# Reading a nanobody against a bromodomain, mutation by mutation

The target is the Bromo domain-containing protein from *Soboliphyme baturini*.

Target sequence: MVVRPRTEFLLNVVDSLAKKDDLNVFAQPVLEQEVPGYHRIIKKPIDLAAMREKILNFECRSLVSLEQDFMLMISNCLKFNRKNPYYYKYGLRMKEEVGLFC

Starting nanobody, numbered straight along the chain: QVQLQESGGGLVQAGGSLRLSCAASGSISSFNVMGWYRQAPGKQRELVAAIISPRSIIYANSVKGRFTISRDNAANTVYLQMNSLKPEDTAVYYCNVARLLRAANIEEYWGQGTQVTVSS

Backbone model:
């Protein structure tokens, strides 16, 4: 498959985001059997693998769209883990280090 | 499958120093969080300090500048250096190690605690 320049650019951005995720907390989707009740609270789950898929499928075609998915990913983490100091601090650090696209 | 043993607690005068150690019975290299909590009589347990590997350290506001958390992976040990101790630091201090797995999944272990008493 020939990778177009815009697709390659967006995939490189996701790779840069993945490097900030030192512990691979966001690398793959949350599975309900591993975290019972997750999808009751988080209605729009998103992770880095899904972001790559959306780029490859041309469902994500802009940096703005990618930034929106990233902010959703962090917001989900902060929402679900508001009482867990470790995950909450991890999510905040991730948000700060990416620099706010907003 | 890891057991944690705190040591280094005791009685100390205000302004003094103590160094707490937390030794693990097994390898802690796979755990990405190491922390210290404390619980004073009649209060809820609170986070004092934590290392979230590889790059994040958390301190409670009440201990910033006075306490330092560190780790020695070769010794499977986590430390809390406590300087400029105050009577309000009196509590049982608990060691905690954890593995953050996926967004919301956590595996953690606790020590039995060590008493720190700071006299005025």
């Amino acid at each position: 498959m020939v990778v177009r320049p815009r697709t390659e650019f967006l995939l490189n951005v996701v790779d840069s985001l993945a490097k900030k995720d030192d512990l691979n907390v966001f690398a793959q989707p949350v599975l309900e059997q591993e975290v019972p009740g997750y999808h009751r609270i988080i209605k729009k789950p998103i992770d880095l693998a899904a972001m790559r898929e959306k780029i490859l499928n041309f469902e994500c075609r802009s940096l703005v769209s990618l930034e929106q998915d990233f902010m959703l990913m962090i917001s989900n983490c902060l929402k679900f883990n508001r009482k867990n100091p470790y995950y909450y601090k991890y999510g905040l650090r991730m948000k700060e280090e990416v620099g706010l696209f907003c | 499958q890891v057991q944690l043993q705190e040591s280094g607690g005791g009685l100390v005068q205000a302004g003094g120093s103590l160094r707490l150690s937390c030794a693990a019975s097994g390898s802690i290299s796979s755990f990405n969080v190491m922390g210290w909590y404390r619980q004073a009589p009649g209060k809820q347990r609170e986070l004092v300090a934590a290392i979230i590997s590889p790059r994040s350290i958390i301190y409670a506001n009440s201990v910033k500048g006075r306490f330092t958390i560190s780790r020695d992976n070769a010794a499977n040990t986590v430390y809390l250096q406590m300087n400029s101790l105050k009577p309000e630091d009196t509590a049982v201090y608990y060691c905690n190690v954890a593995r953050l797995l996926r967004a919301a999944n956590i595996e953690e272990y606790w020590g039995q605690g060590t008493q720190v008493t700071v006299s005025s």

Every structure and every outcome below comes from computer modelling; nothing has been measured at the bench.

## 1. E108D

What happens when an acidic side chain gets shorter but keeps its charge? In the starting design, E108 lies near the end of CDR3 and only grazes the target's Y86. The mutation E108D puts aspartate there, one carbon shorter.

The design is computed to be strongly unfavorable, so the template remains the starting design. The model no longer places the nanobody confidently on the target. So slight a contact with Y86 doesn't explain so large a change. The shorter acid may matter to the shape of CDR3 itself, but the contacts cannot show that.

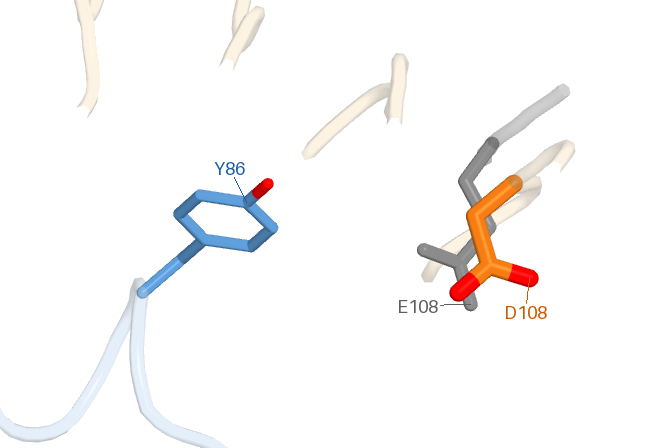
Close-up of E108D, with the old side chain in gray, the new one in orange and the target's Y86 in blue. The close-ups each come from a single predicted structure, whose polar contacts are dashed; some don't hold up in repeat predictions, and the text doesn't count them.

## 2. V33N

Can a polar side chain stand in for a greasy one beside a tyrosine? V33, in CDR1, packs against the target's Y86 in the template. V33N swaps this small hydrophobic residue for an amide of similar size.

This one, too, is computed to be strongly unfavorable, and the template stays. No trustworthy placement survives, so there are no new contacts to read. A likely reason is that asparagine gives up hydrophobic packing on Y86 and pays a cost for burying its polar group.

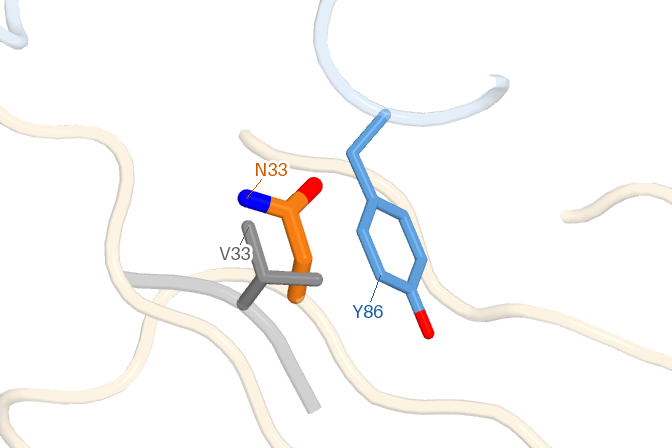
Close-up of V33N beside the target's Y86.

## 3. S30R

Does a long, charged side chain find a partner where a short one has none? S30, also in CDR1, has no lasting contact with the target. S30R gives that position reach and a positive charge.

The result is computed to be unfavorable, though less severely than the first two, and the template is unchanged. R30 finds no steady partner either. The one recorded difference is in CDR3, where A104 no longer packs on the target's Y38. How a change in CDR1 would cause that, the contacts do not say.

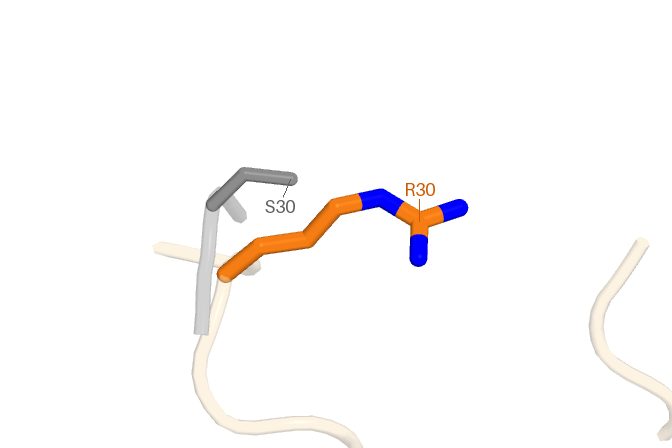
Close-up of S30R, where no target residue is close enough to be drawn.

## 4. I52H

Would an aromatic ring serve better than a branched aliphatic chain against Y86? I52, in CDR2, packs on that tyrosine in the template. I52H brings in a ring, but a polar one.

The mutation is computed to be strongly unfavorable; the template holds. Again the model gives no confident placement. Histidine can stack on tyrosine in principle, yet it is more polar than isoleucine, and the probable loss is hydrophobic packing.

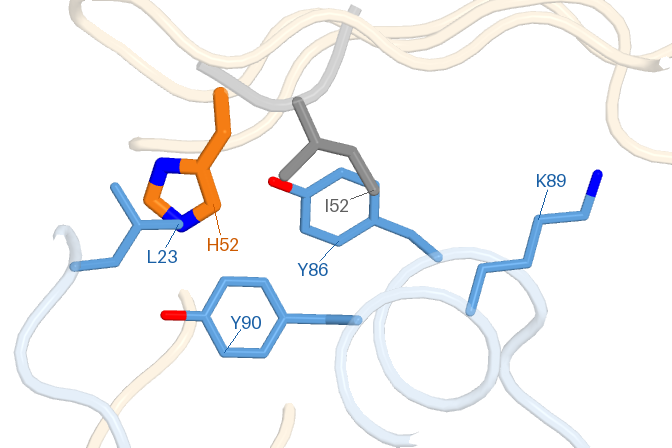
Close-up of I52H with the target's L23, Y86, K89 and Y90.

## 5. S53G

What can be gained by removing a side chain altogether? S53 is next door in CDR2 and has only a marginal contact with the target's L23. S53G leaves just a hydrogen in its place.

The design is computed to be favorable, and it becomes the new template. G53 itself still only brushes L23, so the gains appear elsewhere. The side chain of R55 now hydrogen-bonds to the backbone of the target's K20, and A103 packs on F26. R102 trades Q28 for L31. Glycine is the most flexible residue, so it may let CDR2 settle in a way that helps R55, though this is an inference.

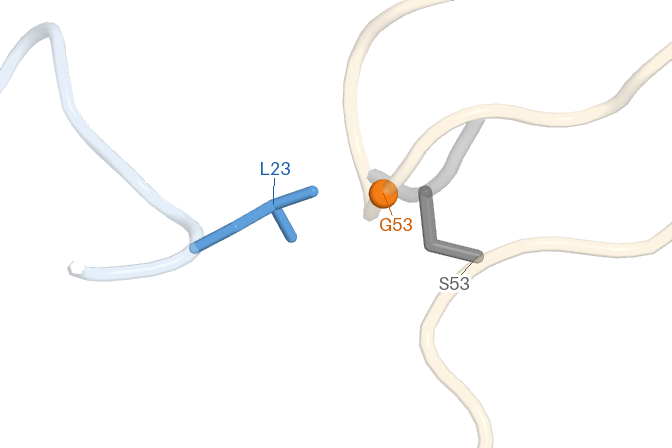
Close-up of S53G beside the target's L23.

## 6. I106Q

Is a new hydrogen bond worth a hydrophobic side chain? I106, late in CDR3, makes light contact with the target's N84, Y86 and Y87. I106Q offers an amide of comparable length.

The answer is computed to be strongly unfavorable, and the S53G design remains the template. Yet Q106 does form a hydrogen bond, to N84. Meanwhile R102 loses its packing on L31. The lesson is a useful one: a visible hydrogen bond need not mean a better interface. Here it probably fails to repay the loss of a greasy side chain near two tyrosines.

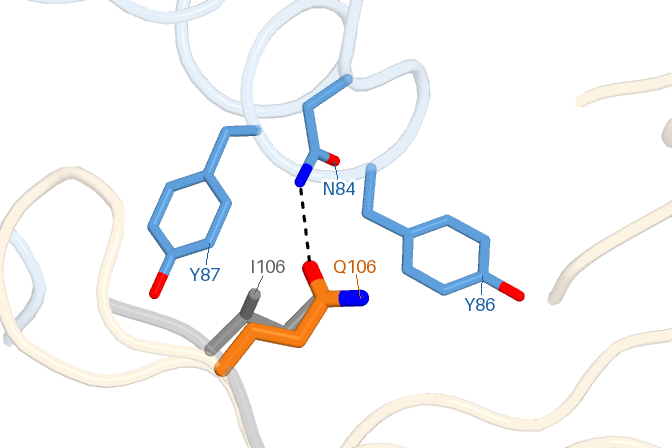
Close-up of I106Q with the target's N84, Y86 and Y87.

## 7. R55A

How much does the arginine in CDR2 contribute? In the template, R55 forms salt bridges with the target's D22 and E97 and hydrogen-bonds to the backbone of K20, although it also sits near the like-charged R93. R55A strips all of that back to a methyl group.

The loss is computed to be unfavorable, but not drastic, and the template stands. A55 has only a faint contact with D22, and A103 no longer packs on F26. The simplest reading is that the two acids lose their positive partner, and that this outweighs any relief from R93.

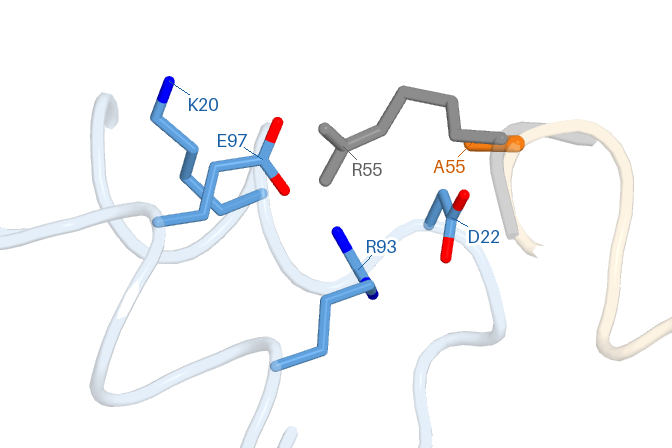
Close-up of R55A with the target's K20, D22, R93 and E97.

## 8. L100H

Can the leucine in the middle of CDR3 be replaced by a polar ring? L100 packs on two neighboring target tyrosines, Y86 and Y87. L100H keeps some bulk but gives up much of the greasiness.

The design is computed to be strongly unfavorable, so the template is kept. Confidence in the placement disappears. Histidine probably cannot replace leucine's hydrophobic packing against the two rings.

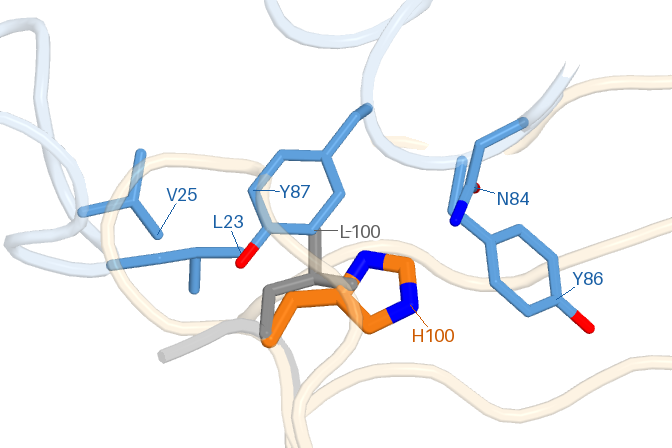
Close-up of L100H, laid onto the earlier design's pose, with the target's L23, V25, N84, Y86 and Y87.

## 9. N105K

What might a positive charge do near the target's V35? N105, in CDR3, packs on V35, while its backbone hydrogen-bonds to Y87. N105K adds length and charge, and the acidic E34 is next to V35 in the target.

The mutation is computed to be favorable, and this design becomes the template. K105 keeps both earlier contacts and also packs on E34, while A104 gains V30. There are losses as well: R102 gives up L31 and its backbone hydrogen bond to Y87. The attraction between lysine and glutamate is a plausible reason for the improvement, although no salt bridge is recorded.

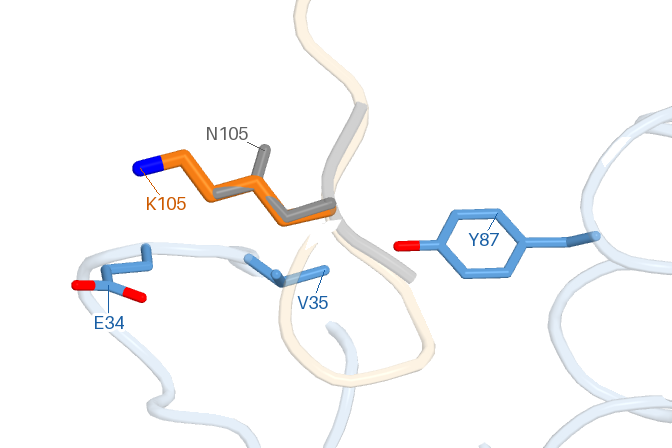
Close-up of N105K with the target's E34, V35 and Y87.

## 10. L100S

If a ring is the wrong shape at position 100, what about something small? The template's L100 still packs on Y86 and Y87. L100S leaves a short, polar side chain.

It is computed to be strongly unfavorable, and the template does not move. The pose is again lost. Serine is both smaller and more polar than leucine, so it likely leaves the tyrosines without a hydrophobic partner.

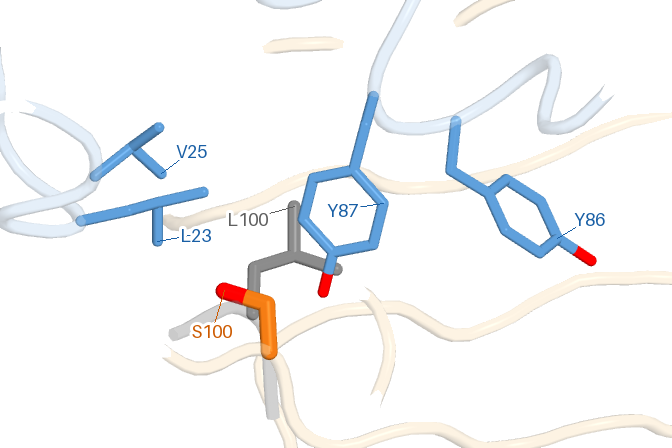
Close-up of L100S with the target's L23, V25, Y86 and Y87.

## 11. N96F

Since Y86 is aromatic, would it welcome another aromatic? N96, at the start of CDR3, hydrogen-bonds to Y86. N96F exchanges that polar group for a large hydrophobic ring.

This is computed to be strongly unfavorable, and the template persists. F96 does pack on Y86, but the hydrogen bond is gone, and R102 loses its packing on V30. Phenylalanine cannot make a side-chain hydrogen bond, and its packing evidently doesn't compensate in the model.

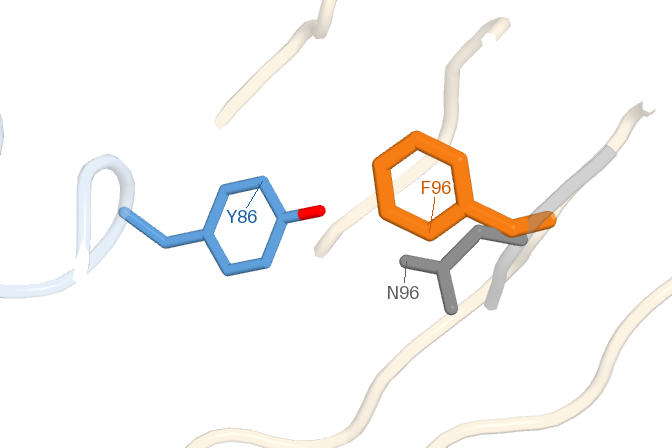
Close-up of N96F beside the target's Y86.

## 12. R102N

Should a salt bridge ever be given away? In the template, R102 in CDR3 pairs with the target's E34 and packs on V30. R102N removes the charge and much of the length.

The trade is computed to be favorable, and the design becomes the template. N102 uses its backbone to hydrogen-bond to Y87, a bond that L101's backbone gives up. Around it, Y37 gains P85, L100 gains V25 and A103 gains C77. Perhaps the smaller side chain lets CDR3 sit more snugly; the added packing fits that idea but does not prove it.

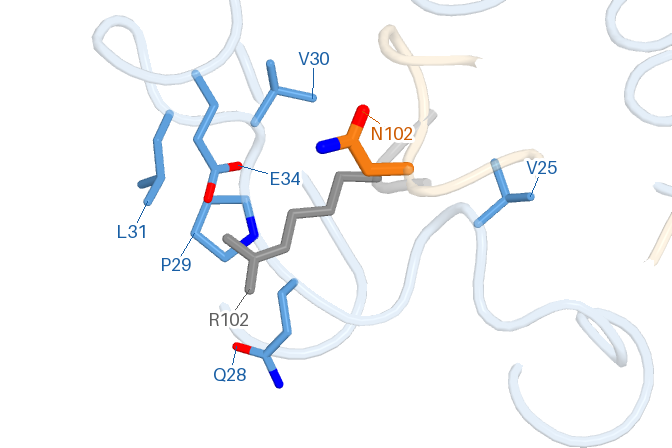
Close-up of R102N with the target's V25, Q28, P29, V30, L31 and E34.

## 13. L101M

Does every leucine in CDR3 matter equally? L101, the neighbor of L100, makes only passing contact with the target's N24 and Y87. L101M keeps the side chain hydrophobic and similar in size.

The change is computed to be neutral, neither favorable nor unfavorable, so the template stays. M101 still touches Y87 lightly. Y37 loses P85 and I106 loses Y87, yet the overall outcome hardly shifts. A conservative swap at a lightly used position would be expected to behave this way.

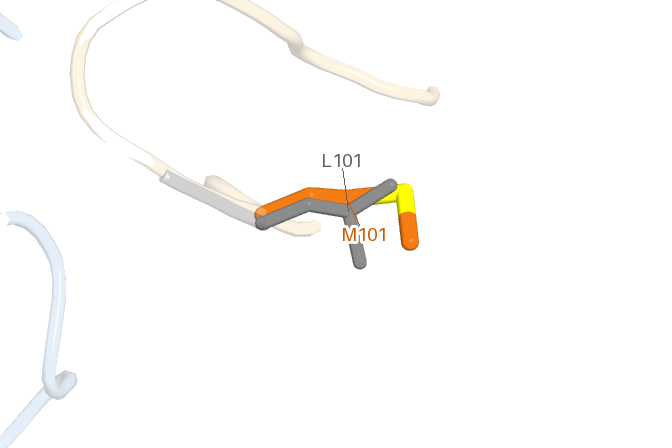
Close-up of L101M, where no target residue is close enough to be drawn.

## 14. N96D

Position 96 returns: what if the shape is kept and a negative charge added? The template's N96 both hydrogen-bonds to Y86 and packs on it. N96D is nearly the same size.

It is computed to be about neutral, and the template is retained. D96 keeps the hydrogen bond and the packing, while L100 gains L23. Aspartate, unlike phenylalanine, can still hydrogen-bond, which probably explains why it is tolerated.

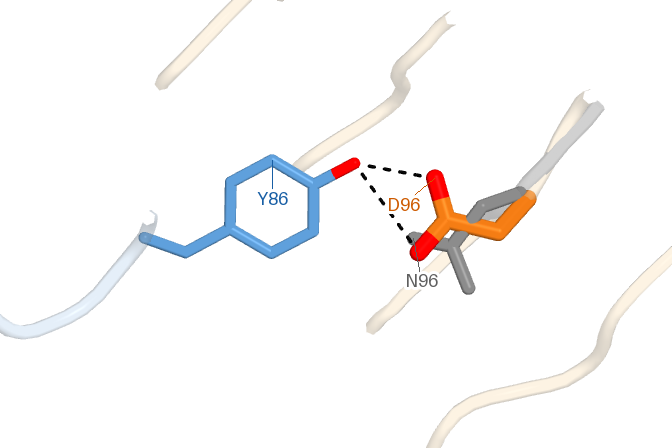
Close-up of N96D beside the target's Y86.

## 15. N32M

Would a greasier residue make more of a leucine? N32, in CDR1, packs on the target's L23. N32M offers a longer, hydrophobic side chain.

The effect is computed to be neutral, and the template carries on. M32 packs on L23 just as N32 does, and the backbone of G35 gains a hydrogen bond to Y86. Methionine suits leucine on paper, but here it wins no additional target partner of its own.

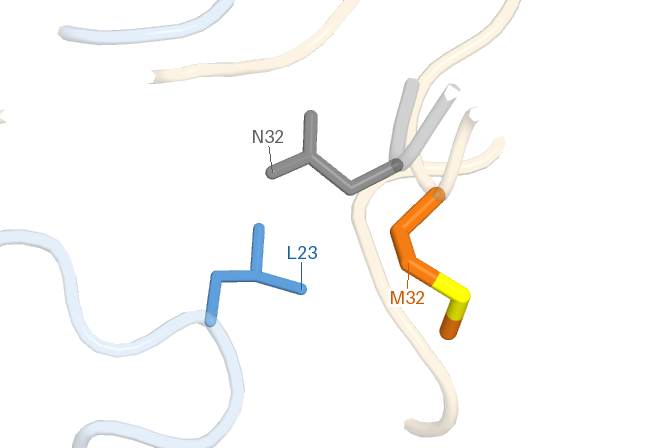
Close-up of N32M beside the target's L23.

## 16. L100E

And a charge at position 100? L100 now packs on V25, Y86 and Y87. L100E puts an acid among them.

The design is computed to be strongly unfavorable, leaving the template as it was. No confident placement remains. Burying a negative charge against a valine and two tyrosines is likely costly.

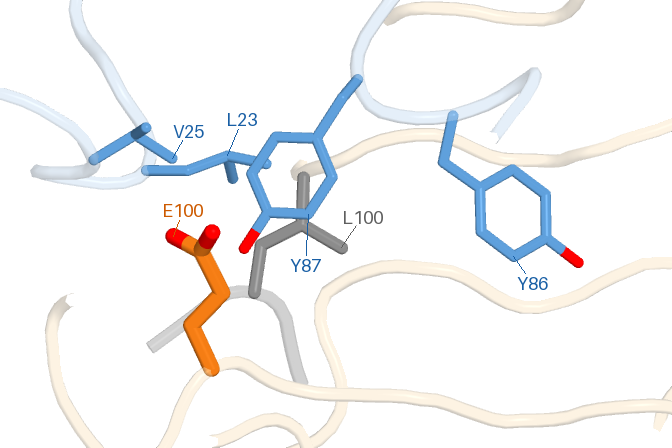
Close-up of L100E, laid onto the earlier design's pose, with the target's L23, V25, Y86 and Y87.

## The best design

The best design overall is the one reached with R102N, which carries S53G, N105K and R102N together. Against the starting nanobody it is computed to be strongly favorable, and its modelled interface is confident.

Final nanobody: QVQLQESGGGLVQAGGSLRLSCAASGSISSFNVMGWYRQAPGKQRELVAAIIGPRSIIYANSVKGRFTISRDNAANTVYLQMNSLKPEDTAVYYCNVARLLNAAKIEEYWGQGTQVTVSS

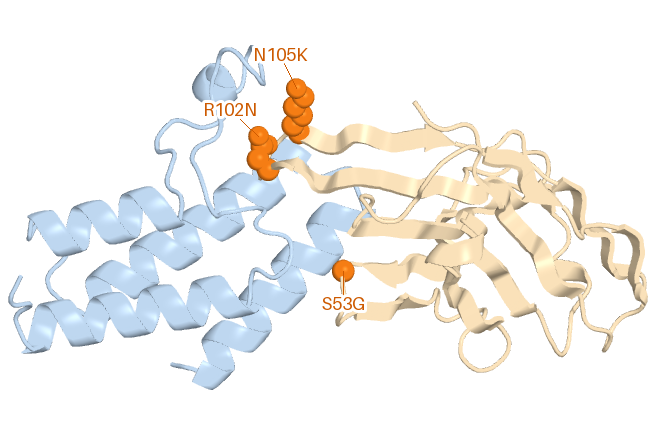
The whole final complex, with the target in pale blue, the nanobody in pale orange and the side chains that differ from the start as orange spheres.

## What this target wants from a binder

The predictions favor a binder built around the target's Y86 and Y87. Position 100 gives the firmest lesson: leucine is preferred, and histidine, serine and glutamate all fail there. Positions 33, 52 and 106 also appear to want hydrophobic side chains, though each rests on a single polar replacement. Position 96 wants a compact side chain that can hydrogen-bond to Y86; asparagine and aspartate serve about equally, while phenylalanine does not.

At the edge, arginine at 55 suits the acidic D22 and E97, and lysine at 105 suits the neighborhood of E34. But charge is not always welcome: asparagine is favored over arginine at 102, and arginine at 30 brings no benefit. Glycine is favored over serine at 53, for reasons that remain indirect. Positions 32 and 101 accept methionine without gain, and E108 is best left alone, even though its contacts do not say why.

Above all, the predictions warn against polar or charged replacements in the hydrophobic center, and against judging a mutation by one new contact.